The starting design was a 115-residue nanobody that sat against loops and neighbouring strands of its target, the nickel-type superoxide dismutase maturation protease from Candidatus Saccharibacteria bacterium. Every structure and outcome here is a computed prediction, untested by experiment.

Target sequence: MKKMLYIRRVVGKSMWPILDPEQVVLVMRKRRYREEDVVVILHDGKEKIKRIREEHRGRFDMRGDNPARSTDSRHFGLIEKSDIIGKVIWPRV

Starting nanobody: EVQLVESGGGLVQTGDSLRLSCAASGSISNFTLLAWFRQAPGKQRELVARVFSDGTITYADFAKVRFTISRDTAKQTVYLQMSSLRPEDTAVYYCAVFLSLRMYWGQGTQVTVSS

The predicted pose of the binder on its target:
Amino acid sequence: MKKMLYIRRVVGKSMWPILDPEQVVLVMRKRRYREEDVVVILHDGKEKIKRIREEHRGRFDMRGDNPARSTDSRHFGLIEKSDIIGKVIWPRV
Amino acid sequence: EVQLVESGGGLVQTGDSLRLSCAASGSISNFTLLAWFRQAPGKQRELVARVFSDGTITYADFAKVRFTISRDTAKQTVYLQMSSLRPEDTAVYYCAVFLSLRMYWGQGTQVTVSS
């Protein structure tokens, strides 16, 4: 079975001040992801943390909570579900 | 649409106390975060204090002892009580709310602390 639960460290300020740089988060793989979920995605060979703004036919528009410091779907377009590692389940955000 | 209006700034002396208020127009009941920031001349805007929707409060290191964030839910107002003010606290103080995937900012209120 695929690993369902992960510990991750926030890198950068794309979610600041909602999540701090270097903050530890708990991430859980889900069967479905919903609008406003904070998720870890794999993009450009790197893990990134973003918030789902909306879903478009099985693809997700990703946004950092700090738009001035975020490279997200405004720049790289929609993300497939298969590129979502999991949802941040702690802290509650 | 949410609009934030800060008040309570002014010119004070070192050691004085000051209470800042931030009144919200429009509903903020679904906020993720309410916060105070400050920006001194020539410096980057920095977080002072924040309260999350679950009631969790965090402070910047410089504020932990001297500043208190609080809110009046009924009045949709957030406060920053500042004590033992120092000249380095001189800045424009901004109220902010993260709500509906956006950060809303007030226009700011000037706090000037003289020696």

Numbering runs sequentially along each chain, not by an antibody scheme. The binder's Thr32, Leu33, Phe37, Leu47, Phe52, Phe98 and Met103 gathered around a hydrophobic stretch of target loop: Trp16, Pro17 and Ile18. Binder Arg50 hydrogen-bonded to the backbone of target Pro17 and formed a salt bridge with Asp20, while binder Leu101 rested against the target's Glu36, Arg51 and Arg53. Each variant added one binder mutation to the baseline, the best design so far.

Under p.Arg50Lys, in CDR2, the predicted interface became weaker. The variant could not be placed reliably on the target. Lysine keeps the positive charge, but it is shorter and lacks arginine's broad guanidinium group, so it may have been unable to reach the target's Pro17 backbone and Asp20 together.

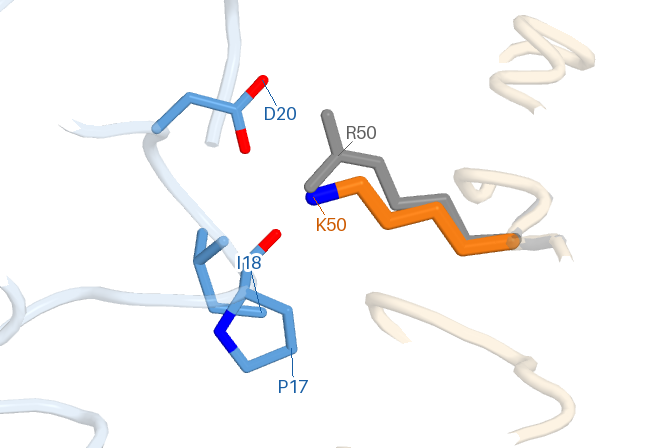
p.Arg50Lys laid onto the earlier pose, with the old side chain gray, the new one orange, and target Pro17, Ile18 and Asp20 blue. These views use one predicted model apiece and draw its polar contacts as dashes; the text counts only contacts that most of the models share.

When p.Arg50Trp was introduced into the baseline, predicted binding declined. Again no dependable pose emerged. Tryptophan is bulky and uncharged, and giving up the salt bridge to target Asp20 was a plausible cost.

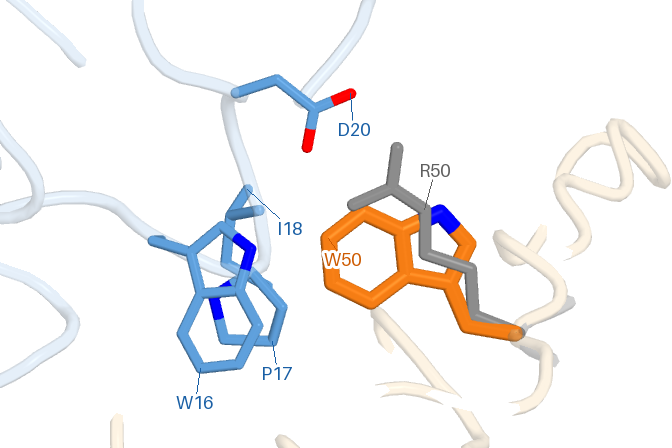
p.Arg50Trp laid onto the earlier pose, near target Trp16, Pro17, Ile18 and Asp20.

In CDR3, p.Leu101Phe versus the baseline was a tie in predicted binding. The ring lay against target Glu36, Arg51 and Arg53 just as leucine had, finding no new partners, and Leu101 stayed.

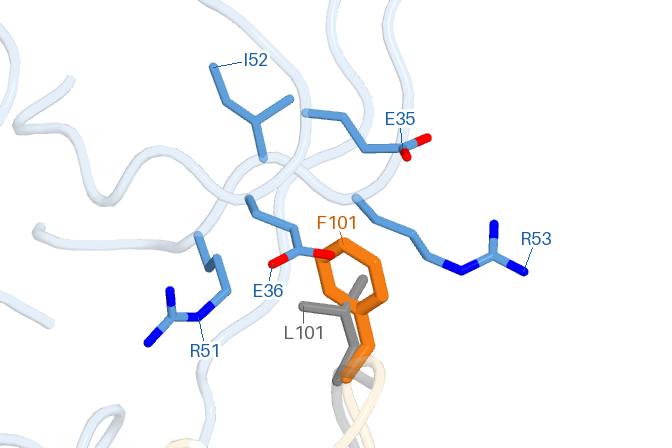
p.Leu101Phe beside target Glu36, Arg51 and Arg53.

What p.Leu101Tyr did to predicted binding was improve it. Tyrosine kept the same target neighbours, Glu36, Arg51 and Arg53, while elsewhere binder Thr32 gained contact with target Val93. A small shift in seating may have helped, though the local contacts don't explain why tyrosine and phenylalanine differed. Tyr101 joined the baseline.

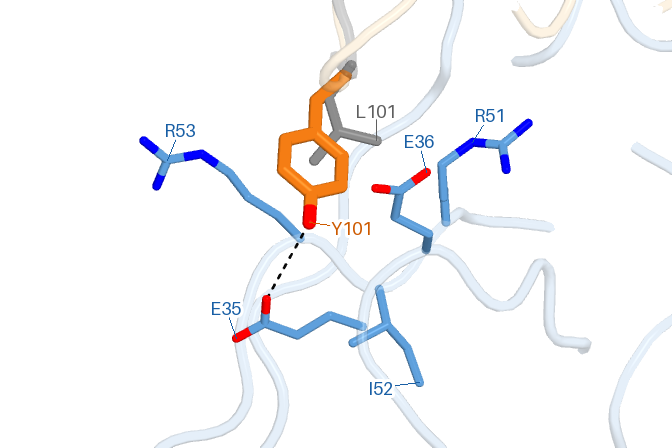
p.Leu101Tyr beside target Glu36, Arg51 and Arg53.

Under p.Asp54Gln, in CDR2, the modelled interface became neither stronger nor weaker. Aspartate had only grazed target Arg92, whereas glutamine hydrogen-bonded to its backbone, and binder Tyr101 gained a hydrogen bond to target Glu36. Such bonds may do little more than replace bonds to water. The mutation was not kept.

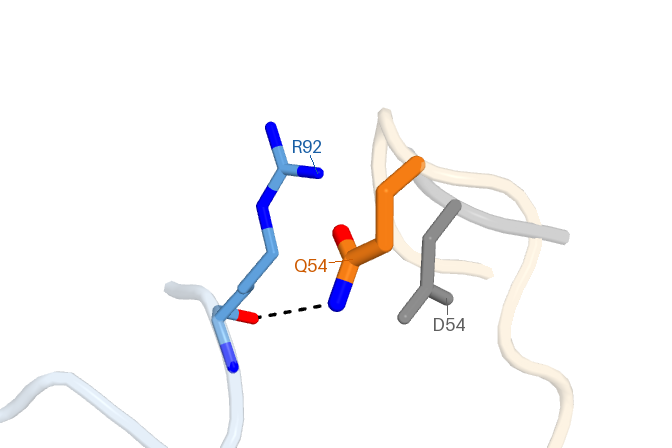
p.Asp54Gln next to target Arg92.

When p.Phe98Tyr was introduced in CDR3, computed binding declined. The ring still met target Ile18 and Asp65 and added a hydrogen bond to Asp65, but binder Tyr101 lost contact with target Arg53. Accommodating the hydroxyl may have disturbed the rest of the loop.

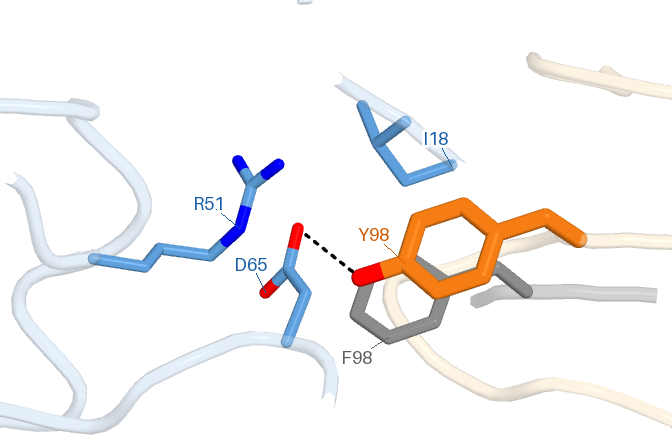
p.Phe98Tyr with target Ile18, Arg51 and Asp65.

For p.Phe52Val versus the baseline, the predicted advantage went to the baseline by a wide margin. This CDR2 phenylalanine had only brushed target Pro17 and Ile18, yet with valine the binder had no reliable placement. Such light contact doesn't explain so large a loss, although the ring may have supported neighbouring binder side chains.

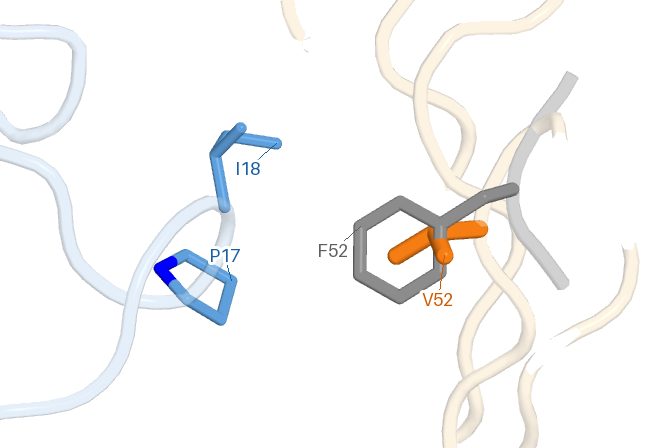
p.Phe52Val near target Pro17 and Ile18.

What p.Leu33Tyr did to predicted binding was reduce it sharply. In CDR1, leucine had nestled against target Pro17 and Ile18, and the variant gave no trustworthy pose. A large, rigid ring was probably too much for that space.

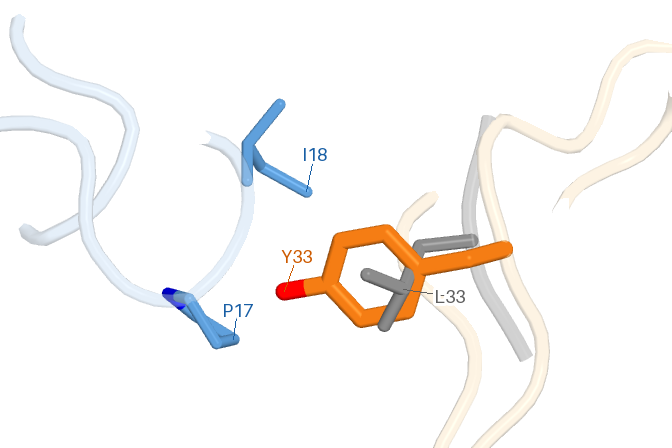
p.Leu33Tyr laid onto the earlier pose, beside target Pro17 and Ile18.

Under p.Phe98Val, the predicted interface became much weaker. Phenylalanine had spanned target Ile18 and Asp65, while valine left the binder's position uncertain. Valine is also hydrophobic, but it likely lacked the reach and flat surface of the ring.

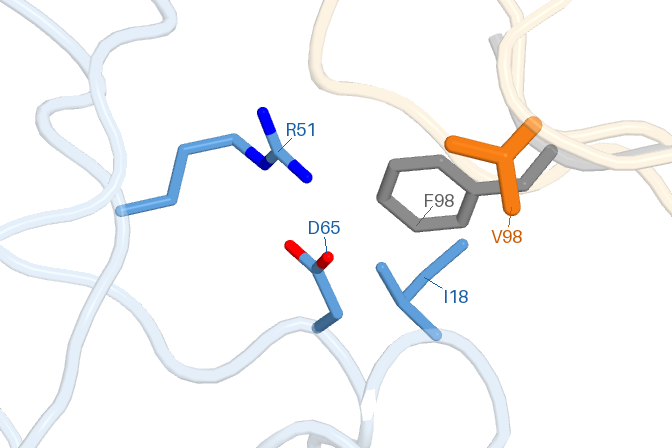
p.Phe98Val with target Ile18, Arg51 and Asp65.

When p.Arg50Ser went into the baseline, modelled binding declined. The links to target Pro17 and Asp20 disappeared, and the binder took a different pose in which serine just skimmed target Ile7. This suggested that arginine helped set the original orientation.

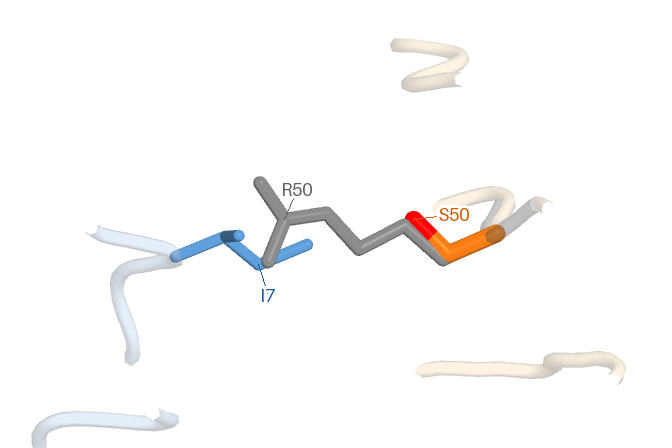
p.Arg50Ser near target Ile7, with the old binder laid onto the new pose.

Between p.Phe98Arg and the baseline, predicted binding heavily favored the baseline. Arginine might in principle have paired with target Asp65, but no convincing pose formed. Its charged tip was probably a poor substitute for a ring against target Ile18.

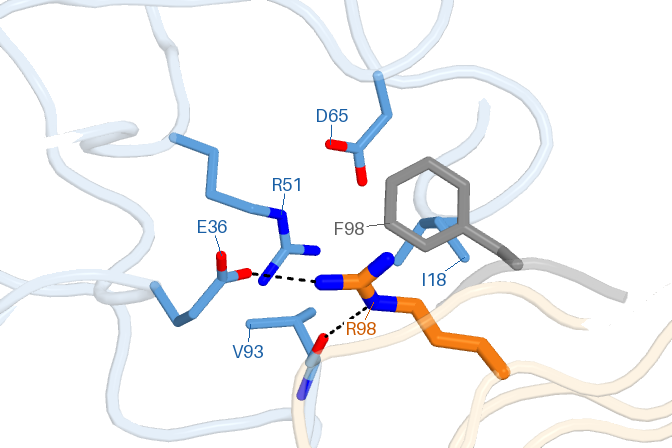
p.Phe98Arg among target Ile18, Glu36, Arg51, Asp65 and Val93.

The effect of p.Phe98Glu on computed binding was a steep drop. This variant also lacked a dependable pose. Glutamate would have put a negative charge beside the target's acidic Asp65 and nonpolar Ile18, a likely mismatch with both.

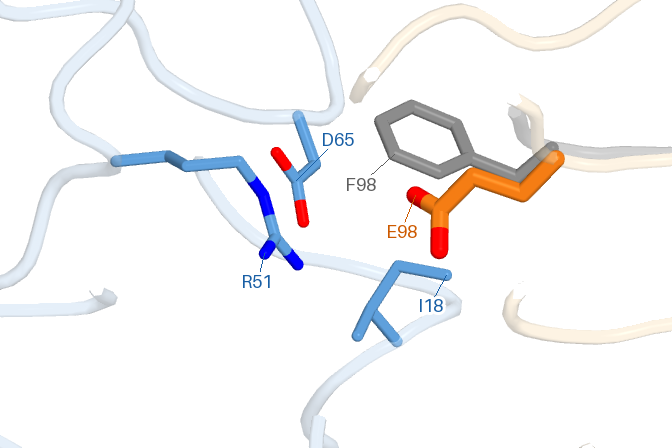
p.Phe98Glu laid onto the earlier pose, with target Ile18, Arg51 and Asp65.

Under p.Thr32Ile, in CDR1, the predicted interface became stronger. Isoleucine touched the same target residues as threonine, Ile18 and Val93. It keeps the branched shape but trades a hydroxyl for hydrocarbon, which probably suited those nonpolar partners. Ile32 was carried forward alongside Tyr101.

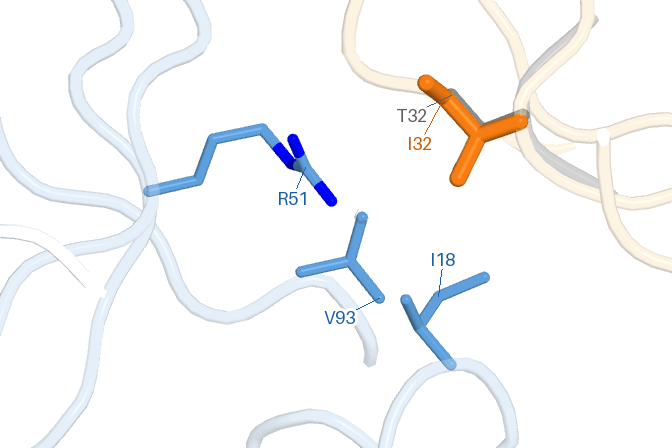
p.Thr32Ile with target Ile18, Arg51 and Val93.

When p.Leu33Phe was introduced into this baseline, predicted binding fell sharply. Leucine had rested on target Ile18, and the variant could not be positioned with confidence. Since phenylalanine fared like tyrosine, the trouble seemed to be the ring's bulk or shape rather than a hydroxyl.

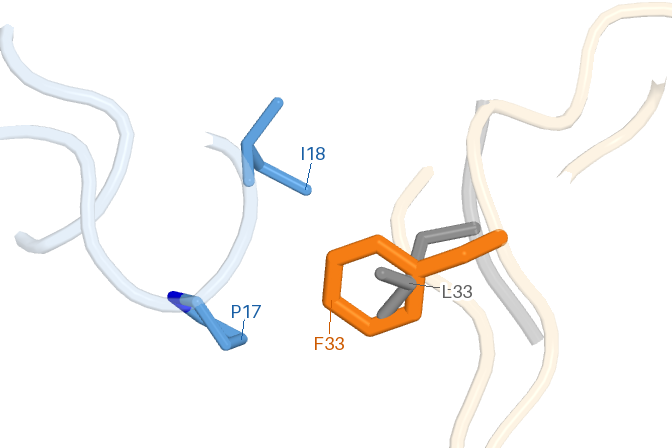
p.Leu33Phe laid onto the earlier pose, beside target Pro17 and Ile18.

Setting p.Arg50Tyr against the baseline gave a tie in predicted binding. The pose changed, however: arginine's bonds to target Pro17 and Asp20 were gone, and tyrosine lay against target Met28 and Ile89. That hydrophobic contact may have compensated, a reminder that similar outcomes can hide different interfaces. Arg50 stayed.

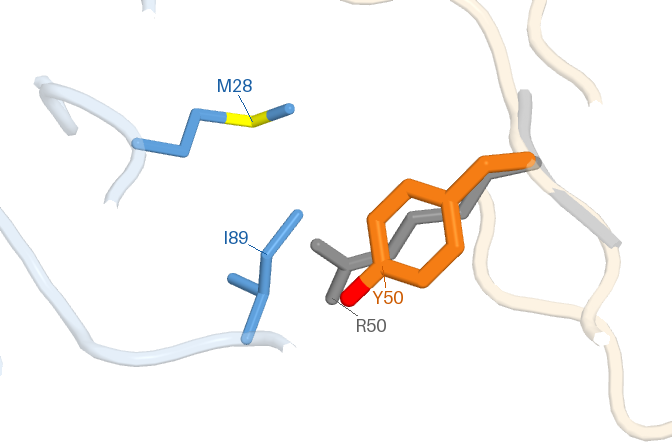
p.Arg50Tyr near target Met28 and Ile89, with the old binder laid onto the new pose.

What p.Ile32Phe did to modelled binding was reduce it. The ring kept target Ile18 and Val93 and also reached Arg92, but binder Leu33 and Phe52 lost their packing against target Ile18, and binder Tyr101 came away from target Arg53. The larger side chain seemed to make room at its neighbours' expense.

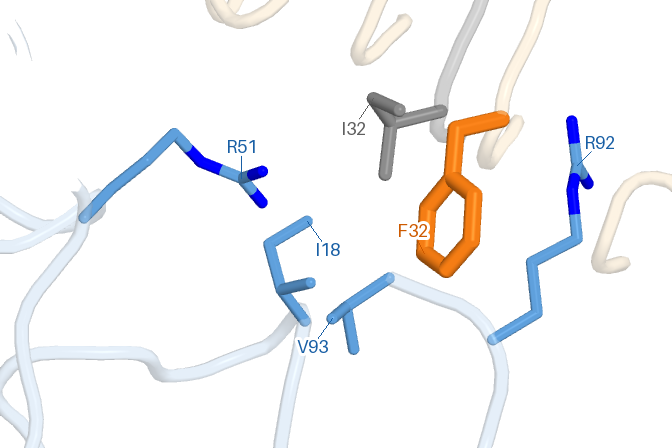
p.Ile32Phe with target Ile18, Arg51, Arg92 and Val93.

Under p.Tyr101Phe, the predicted interface became stronger. Removing the hydroxyl cost a hydrogen bond that tyrosine made to target Glu35 in this baseline, but the ring kept target Glu36, Arg51 and Arg53 and added Ile52. Phenylalanine had merely tied with leucine when binder position 32 was threonine, so its benefit may have depended on how the binder sat with Ile32. Phe101 entered the baseline.

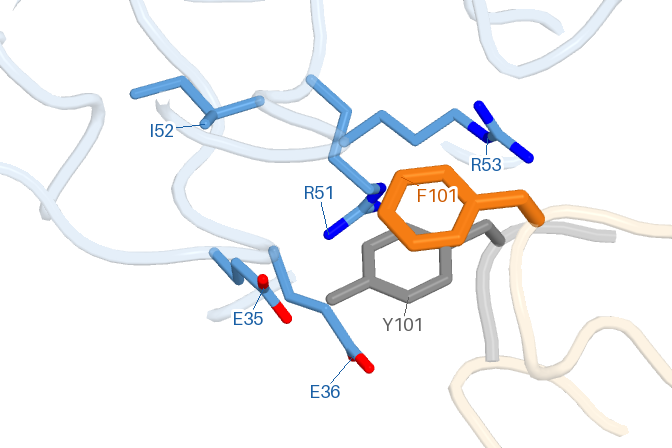
p.Tyr101Phe beside target Glu35, Glu36, Arg51, Ile52 and Arg53.

When p.Ile32Trp was introduced, computed binding declined steeply. Isoleucine had by then been in only light contact with target Ile18, Glu36, Arg51 and Val93. Tryptophan pressed against the charged Glu36 and Arg51 and left the nonpolar pair, perhaps because it was too large to fit beside them.

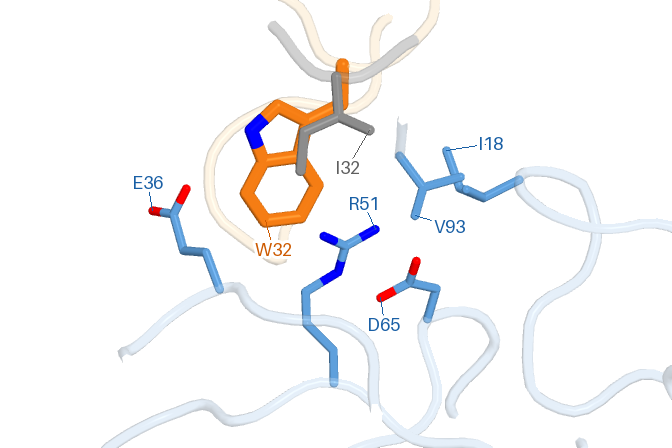
p.Ile32Trp among target Ile18, Glu36, Arg51, Asp65 and Val93.

The best design overall carried p.Thr32Ile and p.Leu101Phe, the latter reached by way of tyrosine. Its predicted binding was far better than the starting design's, though confidence in the modelled interface was moderate.

Final nanobody: EVQLVESGGGLVQTGDSLRLSCAASGSISNFILLAWFRQAPGKQRELVARVFSDGTITYADFAKVRFTISRDTAKQTVYLQMSSLRPEDTAVYYCAVFLSFRMYWGQGTQVTVSS

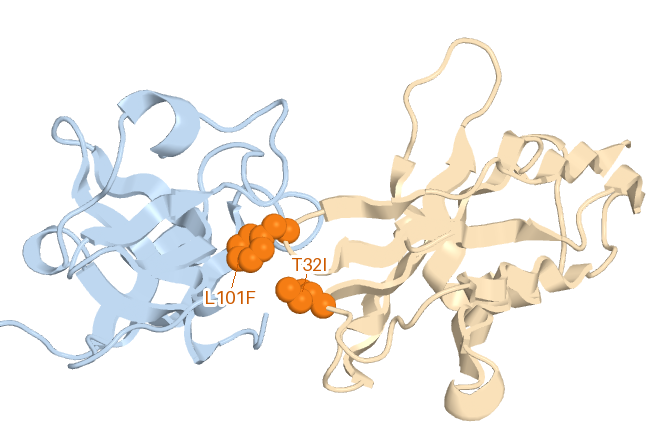
The final complex, with the target pale blue, the binder pale orange, and the changed side chains Ile32 and Phe101 as orange spheres.

For this target, the predictions favored a close hydrophobic fit around its Trp16, Pro17 and Ile18, supplied by the binder's Leu33, Phe37, Phe52, Phe98 and Met103, although Phe37 and Met103 were never varied. Binder position 33 did best with leucine rather than an aromatic ring, and position 52 with phenylalanine rather than valine. Position 98 also preferred phenylalanine: an added hydroxyl hurt, and valine or either charge hurt far more. Arginine at binder position 50, linked to target Pro17 and Asp20, was the only residue tried there that held this pose.

The predicted gains came from a medium-sized nonpolar side chain at binder position 32, near target Ile18 and Val93, and an aromatic ring at 101 against the target's strands, with phenylalanine preferred once Ile32 was present. The predictions argued against crowding positions 32 and 33 with rings, and against counting on an extra hydrogen bond to strengthen the interface by itself.